The target is the bacillithiol biosynthesis deacetylase BshB2 from Bacillota.

Target sequence: MKEHVLVIMPHPDDETFAVGGTIALYAQRGVPVTYVCGTRGEMGRRMGRPPFATRESLPGLREKELREACRILGITDLRFLGLWDKTVEFEDPEALAARLKAIIEEIRPSLIITYHPDYSVHPDHMALGRATVRAVAQLPPDRRPPVHTRAFGKASAVLGEPDLVVDVRPVWETKLAAIRAHRSQSALVLADDDPEAQERLRRDRTQEAYYVWKFKD

Starting minibinder sequence: SLPSKKEVIRILQRYLNASDDPEQRREIRRMIEKLEASEDPTVSEDEVMEVAEILGLYDFLYNKFLGN

Co-folded model of the target and the binder:
Amino acid sequence: MKEHVLVIMPHPDDETFAVGGTIALYAQRGVPVTYVCGTRGEMGRRMGRPPFATRESLPGLREKELREACRILGITDLRFLGLWDKTVEFEDPEALAARLKAIIEEIRPSLIITYHPDYSVHPDHMALGRATVRAVAQLPPDRRPPVHTRAFGKASAVLGEPDLVVDVRPVWETKLAAIRAHRSQSALVLADDDPEAQERLRRDRTQEAYYVWKFKD
Amino acid sequence: SLPSKKEVIRILQRYLNASDDPEQRREIRRMIEKLEASEDPTVSEDEVMEVAEILGLYDFLYNKFLGN
Repeated sequence: MKEHVLVIMPHPDDETFAVGGTIALYAQRGVPVTYVCGTRGEMGRRMGRPPFATRESLPGLREKELREACRILGITDLRFLGLWDKTVEFEDPEALAARLKAIIEEIRPSLIITYHPDYSVHPDHMALGRATVRAVAQLPPDRRPPVHTRAFGKASAVLGEPDLVVDVRPVWETKLAAIRAHRSQSALVLADDDPEAQERLRRDRTQEAYYVWKFKD
Repeated sequence: SLPSKKEVIRILQRYLNASDDPEQRREIRRMIEKLEASEDPTVSEDEVMEVAEILGLYDFLYNKFLGN
């Protein structure tokens, strides 16, 4: 059976910060990975003196960073939904699900990775996760790929232990390089002259844990 | 596990030094003062979320401090 992983998340950097190790492991095995990114991160803050980007130039900068991160992780197919940052929750859920279903039917992925519909910390995460599981639920049950979800916040207290834990230590250097490619998001958190900040991240972020979505029918 | 107050304040200070947005600078200063006034050596989940909103770094800070 041919494998093809489809990642569906709302912002440039989600693919790296939330699931970059998982992606790199699949890509090293020669598995094609498609990333469907909801937005171009339009509402991110500009930093610097002078600022590194204007409001108008920021989406272009973040797209450039995302394309470099994709090259590093081994994502070979990057697509944008053209939604606006911080507004994904206001999209018509049926229309959004229909768009995602069309992509799923085109790609016929062996695995979908997204955010948990109910347990994340950003409304865009949950909105796109909900649209994804809605789209898959419209497929016949025997044609549904598994949906692995990243959950945050109160997830462990409510959902219990993760269904799947991926050890990302073998690809940590690849993940770190992708984190650094998102320079507008990472540079001040991972200062080049602060190796202890980098070591804490390596020490504390050795896993990517998932809850497998269970369809009721 | 909850993040160290010292580490979060260090990140906030880097952003304060880099920002030329007066409103963001005021928000960052207020947050540093709030954390410095607390006797808790850690930062609560609600406070991490507030910092992430102030800095516009939801995905990165959340994954750094609150991810599994």

Nothing here is measured; all structures and binding effects are computational predictions.

The first variant gives the binder valine in place of Leu57 and phenylalanine in place of Lys64; relative to the starting design, predicted binding improves greatly. Valine rests against the target's Gln185, as leucine does. Where lysine only grazes the target, phenylalanine packs against its Val189, Ala197, Arg200 and Leu201 and adds a backbone hydrogen bond to its Arg205. Filling this largely nonpolar patch is a plausible explanation, though neither replacement is tested alone. Both carry forward in the new incumbent.

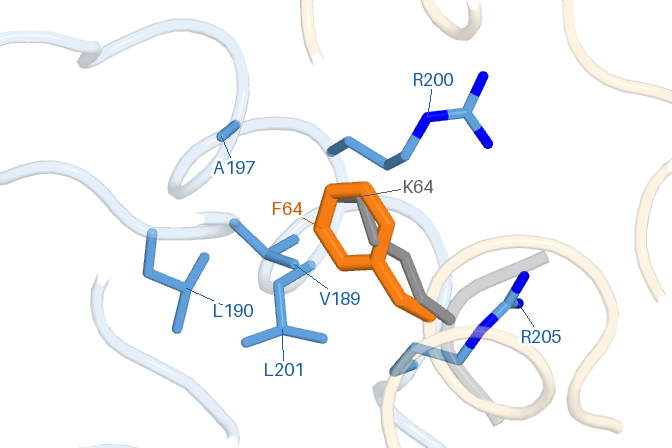
Phenylalanine (orange) in place of Lys64 (gray), with target residues including Val189, Ala197, Arg200 and Leu201 (blue). These views use one predicted model apiece and draw its polar contacts as dashes; some don't hold up in repeat predictions, and the text doesn't count them.

With tyrosine in place of Arg14 and aspartate in place of Ser19, we'd expect binding to be far weaker than the incumbent's. The binder's Arg14 forms a salt bridge with target Asp194 and hydrogen bonds to the backbone of target Leu188 and Val189, while its Ser19 backbone bonds to target Arg49. The variant cannot be placed reliably, so loss of the arginine's network is only a suspected cause.

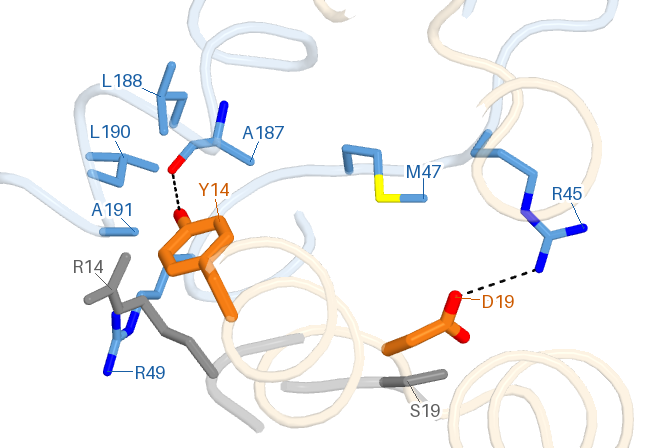
Tyrosine in place of Arg14 and aspartate in place of Ser19, with target Arg49, Leu188 and Ala191.

With tyrosine in place of Leu55 and phenylalanine in place of Leu66, the binder's hold is predicted to loosen. Both positions stay marginal, 55 beside target Arg45 and 66 beside target Arg205 and now Phe152. Elsewhere, binder Glu53 loses its salt bridge to target Lys86, while binder Asn17 gains a backbone hydrogen bond to target Arg49. The rings may shift the fit without adding useful packing, and neither is kept.

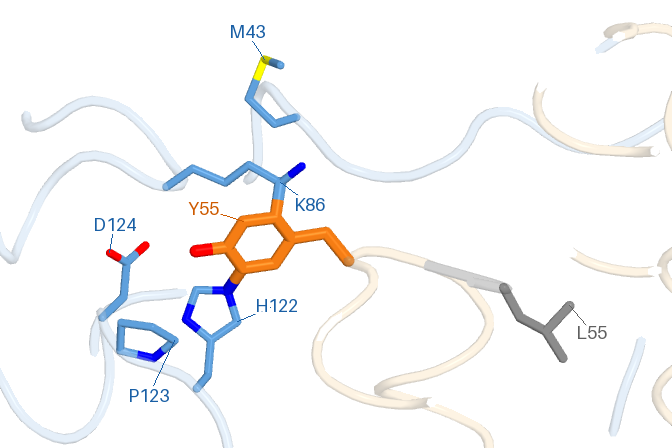
Tyrosine in place of Leu55, with the old binder laid onto the new pose near target Met43, Lys86 and His122.

Assessed with tyrosine in place of Phe64 and glutamine in place of Phe65, the binder is predicted to fall far short of the incumbent. Binder Phe64 fills the patch around target Val189 and Leu201, and binder Phe65 lies against target Arg200. No trustworthy pose emerges for the variant. Burying more polar groups here may be costly, but the two effects cannot be separated.

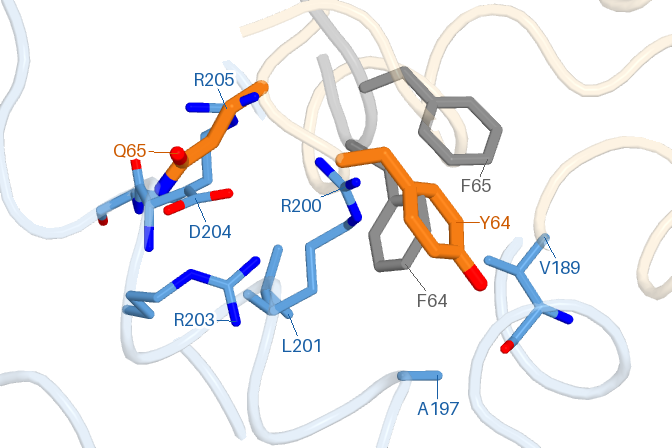
Tyrosine in place of Phe64 and glutamine in place of Phe65, laid onto the earlier pose near target Val189, Arg200 and Leu201.

Putting glutamine in place of Leu55 and methionine in place of Tyr62 should make predicted binding much weaker. Binder Leu55 only brushes target Arg45, whereas binder Tyr62 packs against target Val121 and Phe152 and hydrogen bonds to the backbone of target Gly153. Losing the ring could matter, as could a polar residue at 55, but without a dependable structure the cause stays open.

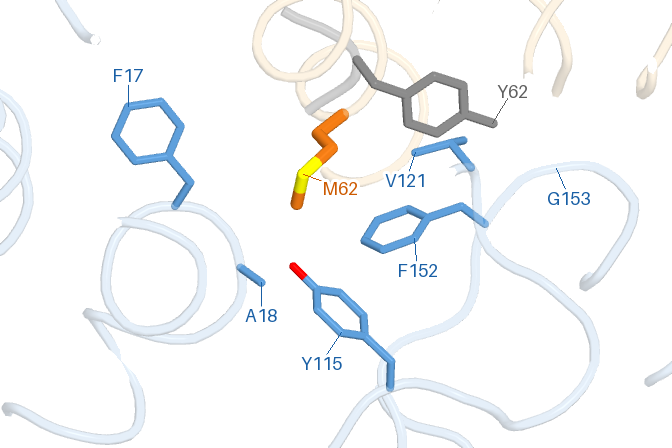
Methionine in place of Tyr62, with target Val121, Phe152 and Gly153.

The next variant has phenylalanine in place of Arg14; relative to the incumbent, predicted binding deteriorates sharply. The binder finds no convincing placement, and here a single replacement is responsible. A phenyl ring can neither pair with target Asp194 nor donate hydrogen bonds to the target backbone, which probably explains the loss and would also fit the tyrosine variant at this position.

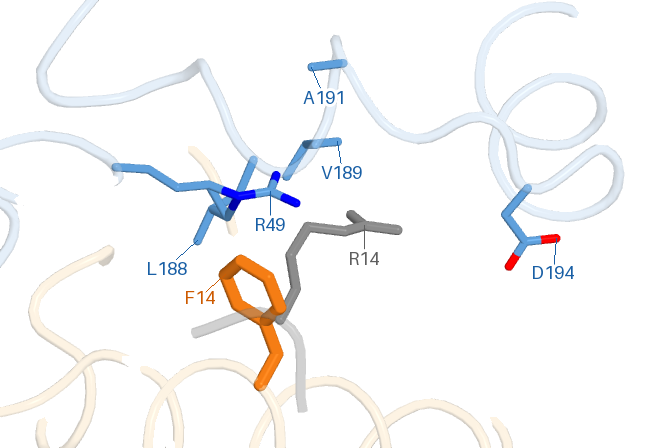
Phenylalanine in place of Arg14, with target Leu188, Val189, Ala191 and Asp194.

For phenylalanine in place of Tyr15 and glutamate in place of Asp20, we'd expect binding on par with the incumbent's. Either ring at 15 sits against target Met47, Leu188 and Val189, suggesting that the hydroxyl is dispensable. Glutamate keeps contact with target Arg49 but not Pro51, and binder Ile11 and Arg14 lose contacts with target Val189. The incumbent stays.

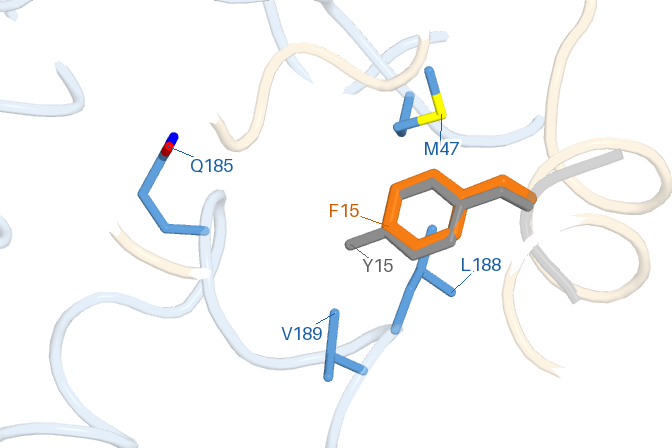
Phenylalanine in place of Tyr15, with target Met47, Leu188 and Val189.

With isoleucine in place of Arg14, the binder's modelled hold loosens drastically. Again no reliable complex emerges. An aliphatic side chain does no better than the aromatic ones, so nonpolar bulk near target Ala191 seems unable to substitute for arginine's charge, reach and hydrogen bonds. The arginine is retained.

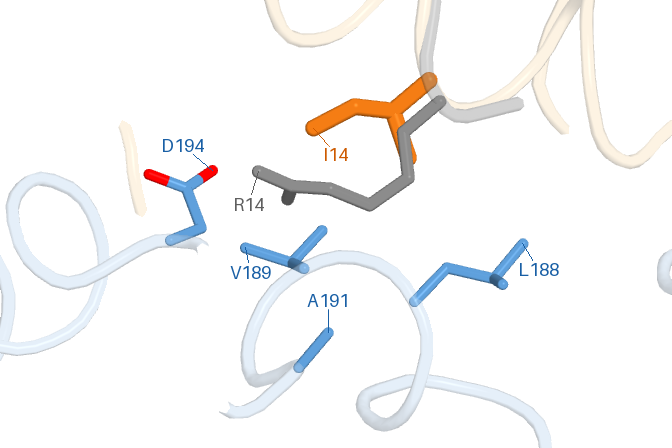
Isoleucine in place of Arg14, with target Leu188, Val189, Ala191 and Asp194.

Assessed with methionine in place of both Leu16 and Asp20, the binder is predicted to perform like the incumbent. Position 16 hardly reaches target Arg49 either way, and methionine at 20 stays against that arginine while losing target Pro51. A negative charge at 20 therefore appears unnecessary, despite the positive neighbour. Neither replacement carries forward.

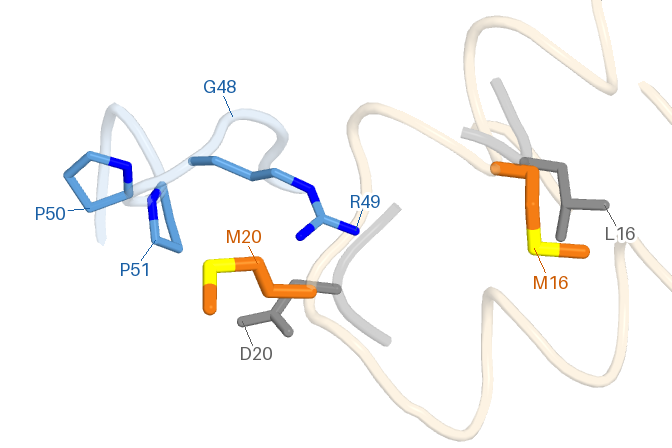
Methionine in place of both Leu16 and Asp20, with target Arg49 and Pro51.

Adding phenylalanine in place of Tyr15 and serine in place of Asp59 should make predicted binding tighter. The ring at 15 keeps the same partners. Binder Asp59 hydrogen bonds to target His11 and His125 but sits close to the like charges of target Asp13 and Asp14; serine instead hydrogen bonds to both aspartates and to His125. Trading repulsion for hydrogen bonds is the likelier explanation, since the earlier variant with Phe15 shows no gain, although serine is not tested alone. Both replacements join the incumbent.

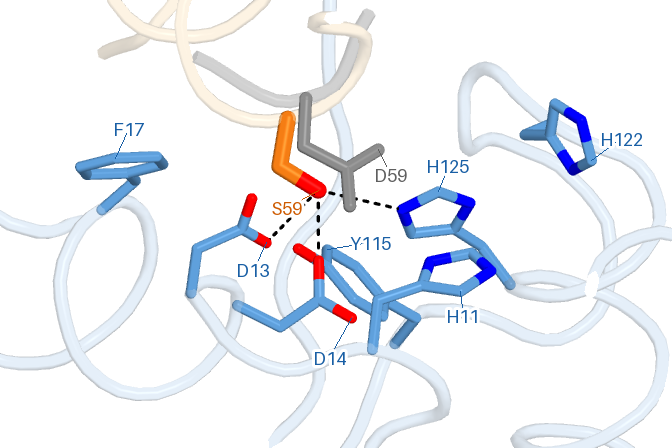
Serine in place of Asp59, with target His11, Asp13, Asp14 and His125.

Another variant has leucine in place of Gly67; relative to the incumbent, computed binding improves. Glycine offers only a backbone hydrogen bond to target Arg205. Leucine preserves it and packs against target Ala18, Arg150 and Phe152, so the gain probably comes from covering surface that glycine leaves unused, though contacts also shift elsewhere. This variant becomes the incumbent.

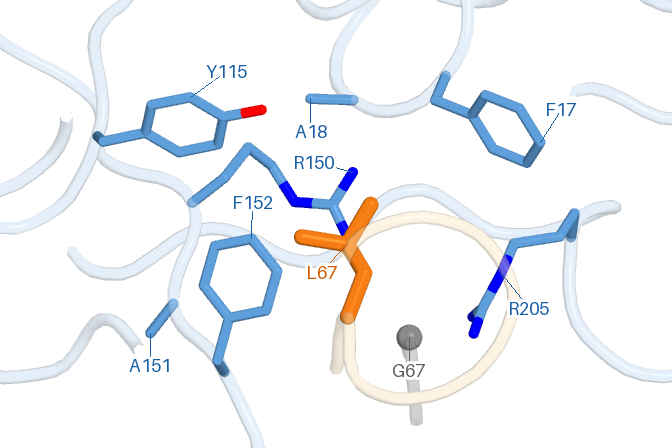
Leucine in place of Gly67, with target Ala18, Arg150, Phe152 and Arg205.

For leucine in place of both Lys34 and Tyr62, we'd expect binding to match the incumbent's. Position 34 has no lasting contact with the target in either form. Leucine at 62 meets target Val121 and His122, just as the incumbent's tyrosine now does, suggesting that this packing needs no aromatic ring. Binder Tyr58 loses its contacts with target Asp85 and Lys86 while others form elsewhere, and the incumbent stands.

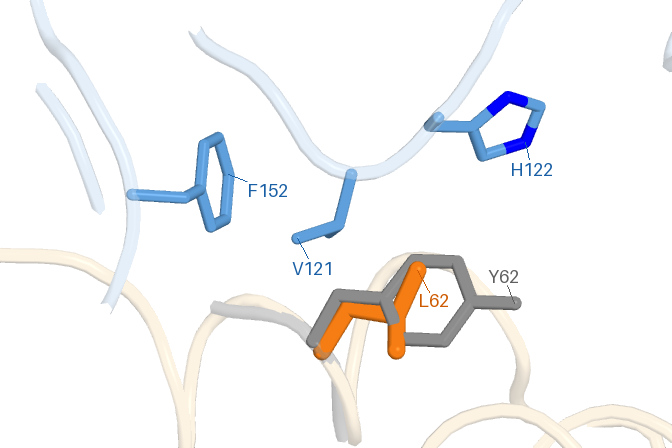
Leucine in place of Tyr62, with target Val121, His122 and Phe152.

With phenylalanine in place of Leu66 and methionine in place of Leu67, the binder's hold is predicted to loosen greatly. In the incumbent, Leu66 now packs against target Val121 and shares a backbone hydrogen bond with target Gly153; phenylalanine keeps neither. Methionine still meets target Arg150 and Phe152 but loses target Ala18 and the backbone bond to target Arg205. The binder's tail seems to seat poorly, though either replacement could be responsible, and both are dropped.

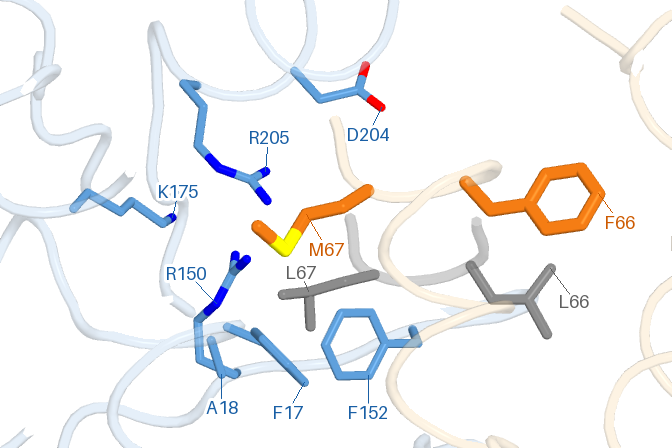
Phenylalanine in place of Leu66 and methionine in place of Leu67, with target Ala18, Arg150, Phe152 and Arg205.

Assessed with threonine in place of Leu55 and leucine in place of Tyr62, the modelled binder performs about as well as the incumbent. Leucine again preserves the packing against target Val121 and His122. Threonine only skims target Arg45, and binder Gly56 loses its backbone hydrogen bond to that residue at no evident net cost. The incumbent is unchanged.

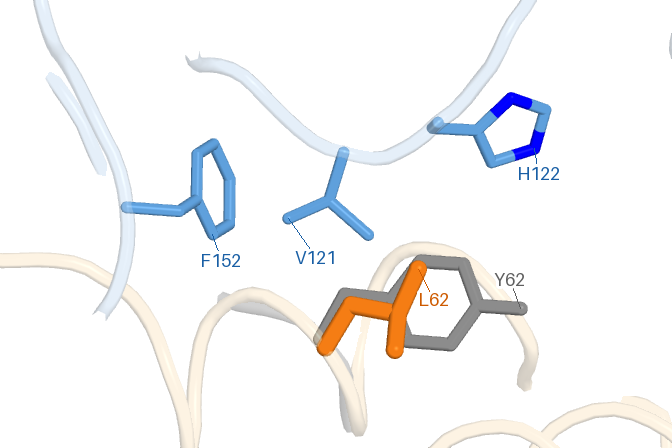
Leucine in place of Tyr62, beside target Val121, His122 and Phe152.

Putting phenylalanine in place of Leu2 should make no appreciable difference to predicted binding. Both side chains make only glancing contact with target Arg200, so the larger ring presumably finds little to bury. It is not adopted.

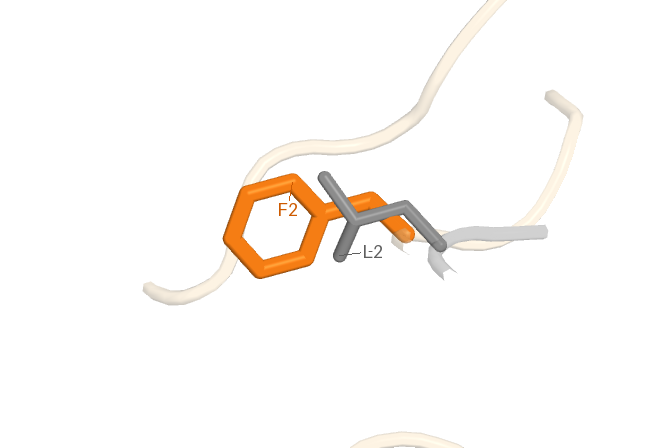
Phenylalanine in place of Leu2, with no target residue near enough to draw.

The best design overall, predicted to bind far better than the start, has phenylalanine in place of Tyr15, valine in place of Leu57, serine in place of Asp59, phenylalanine in place of Lys64 and leucine in place of Gly67.

Final sequence: SLPSKKEVIRILQRFLNASDDPEQRREIRRMIEKLEASEDPTVSEDEVMEVAEILGVYSFLYNFFLLN

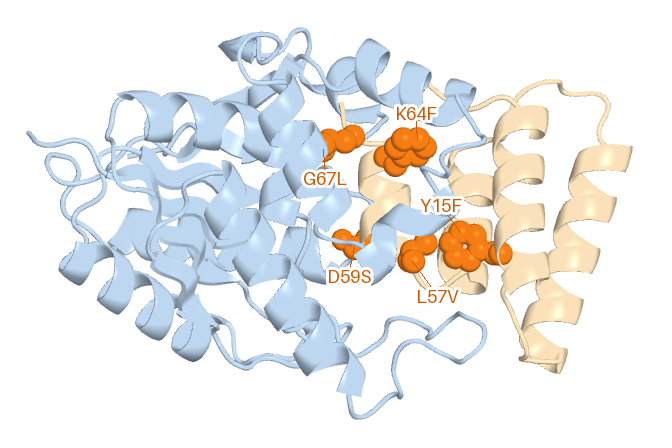
The final complex, with the target pale blue, the binder pale orange and the side chains that differ from the start as orange spheres.

The predictions favor a binder that combines nonpolar packing with well-matched polar residues. At binder position 14 they call for arginine, which engages target Asp194 and the nearby backbone. At 59 they favor a small, neutral hydrogen-bond donor facing target Asp13 and Asp14. Much of the packing comes from binder Phe15, Phe60 and Phe64 around target Val189, with binder Phe65 on target Arg200, Leu66 on target Val121 and Leu67 on target Phe152. Binder position 62 accepts tyrosine or leucine, and positions 2, 16, 20 and 34 seem indifferent to the replacements tried.

The predictions argue against hydrophobic residues at binder position 14 and, less directly, a negative charge at 59. They also disfavor more polar residues at 64 and 65, glutamine at 55 with methionine at 62, and phenylalanine at 66 with either tyrosine at 55 or methionine at 67, though these warnings rest on paired replacements.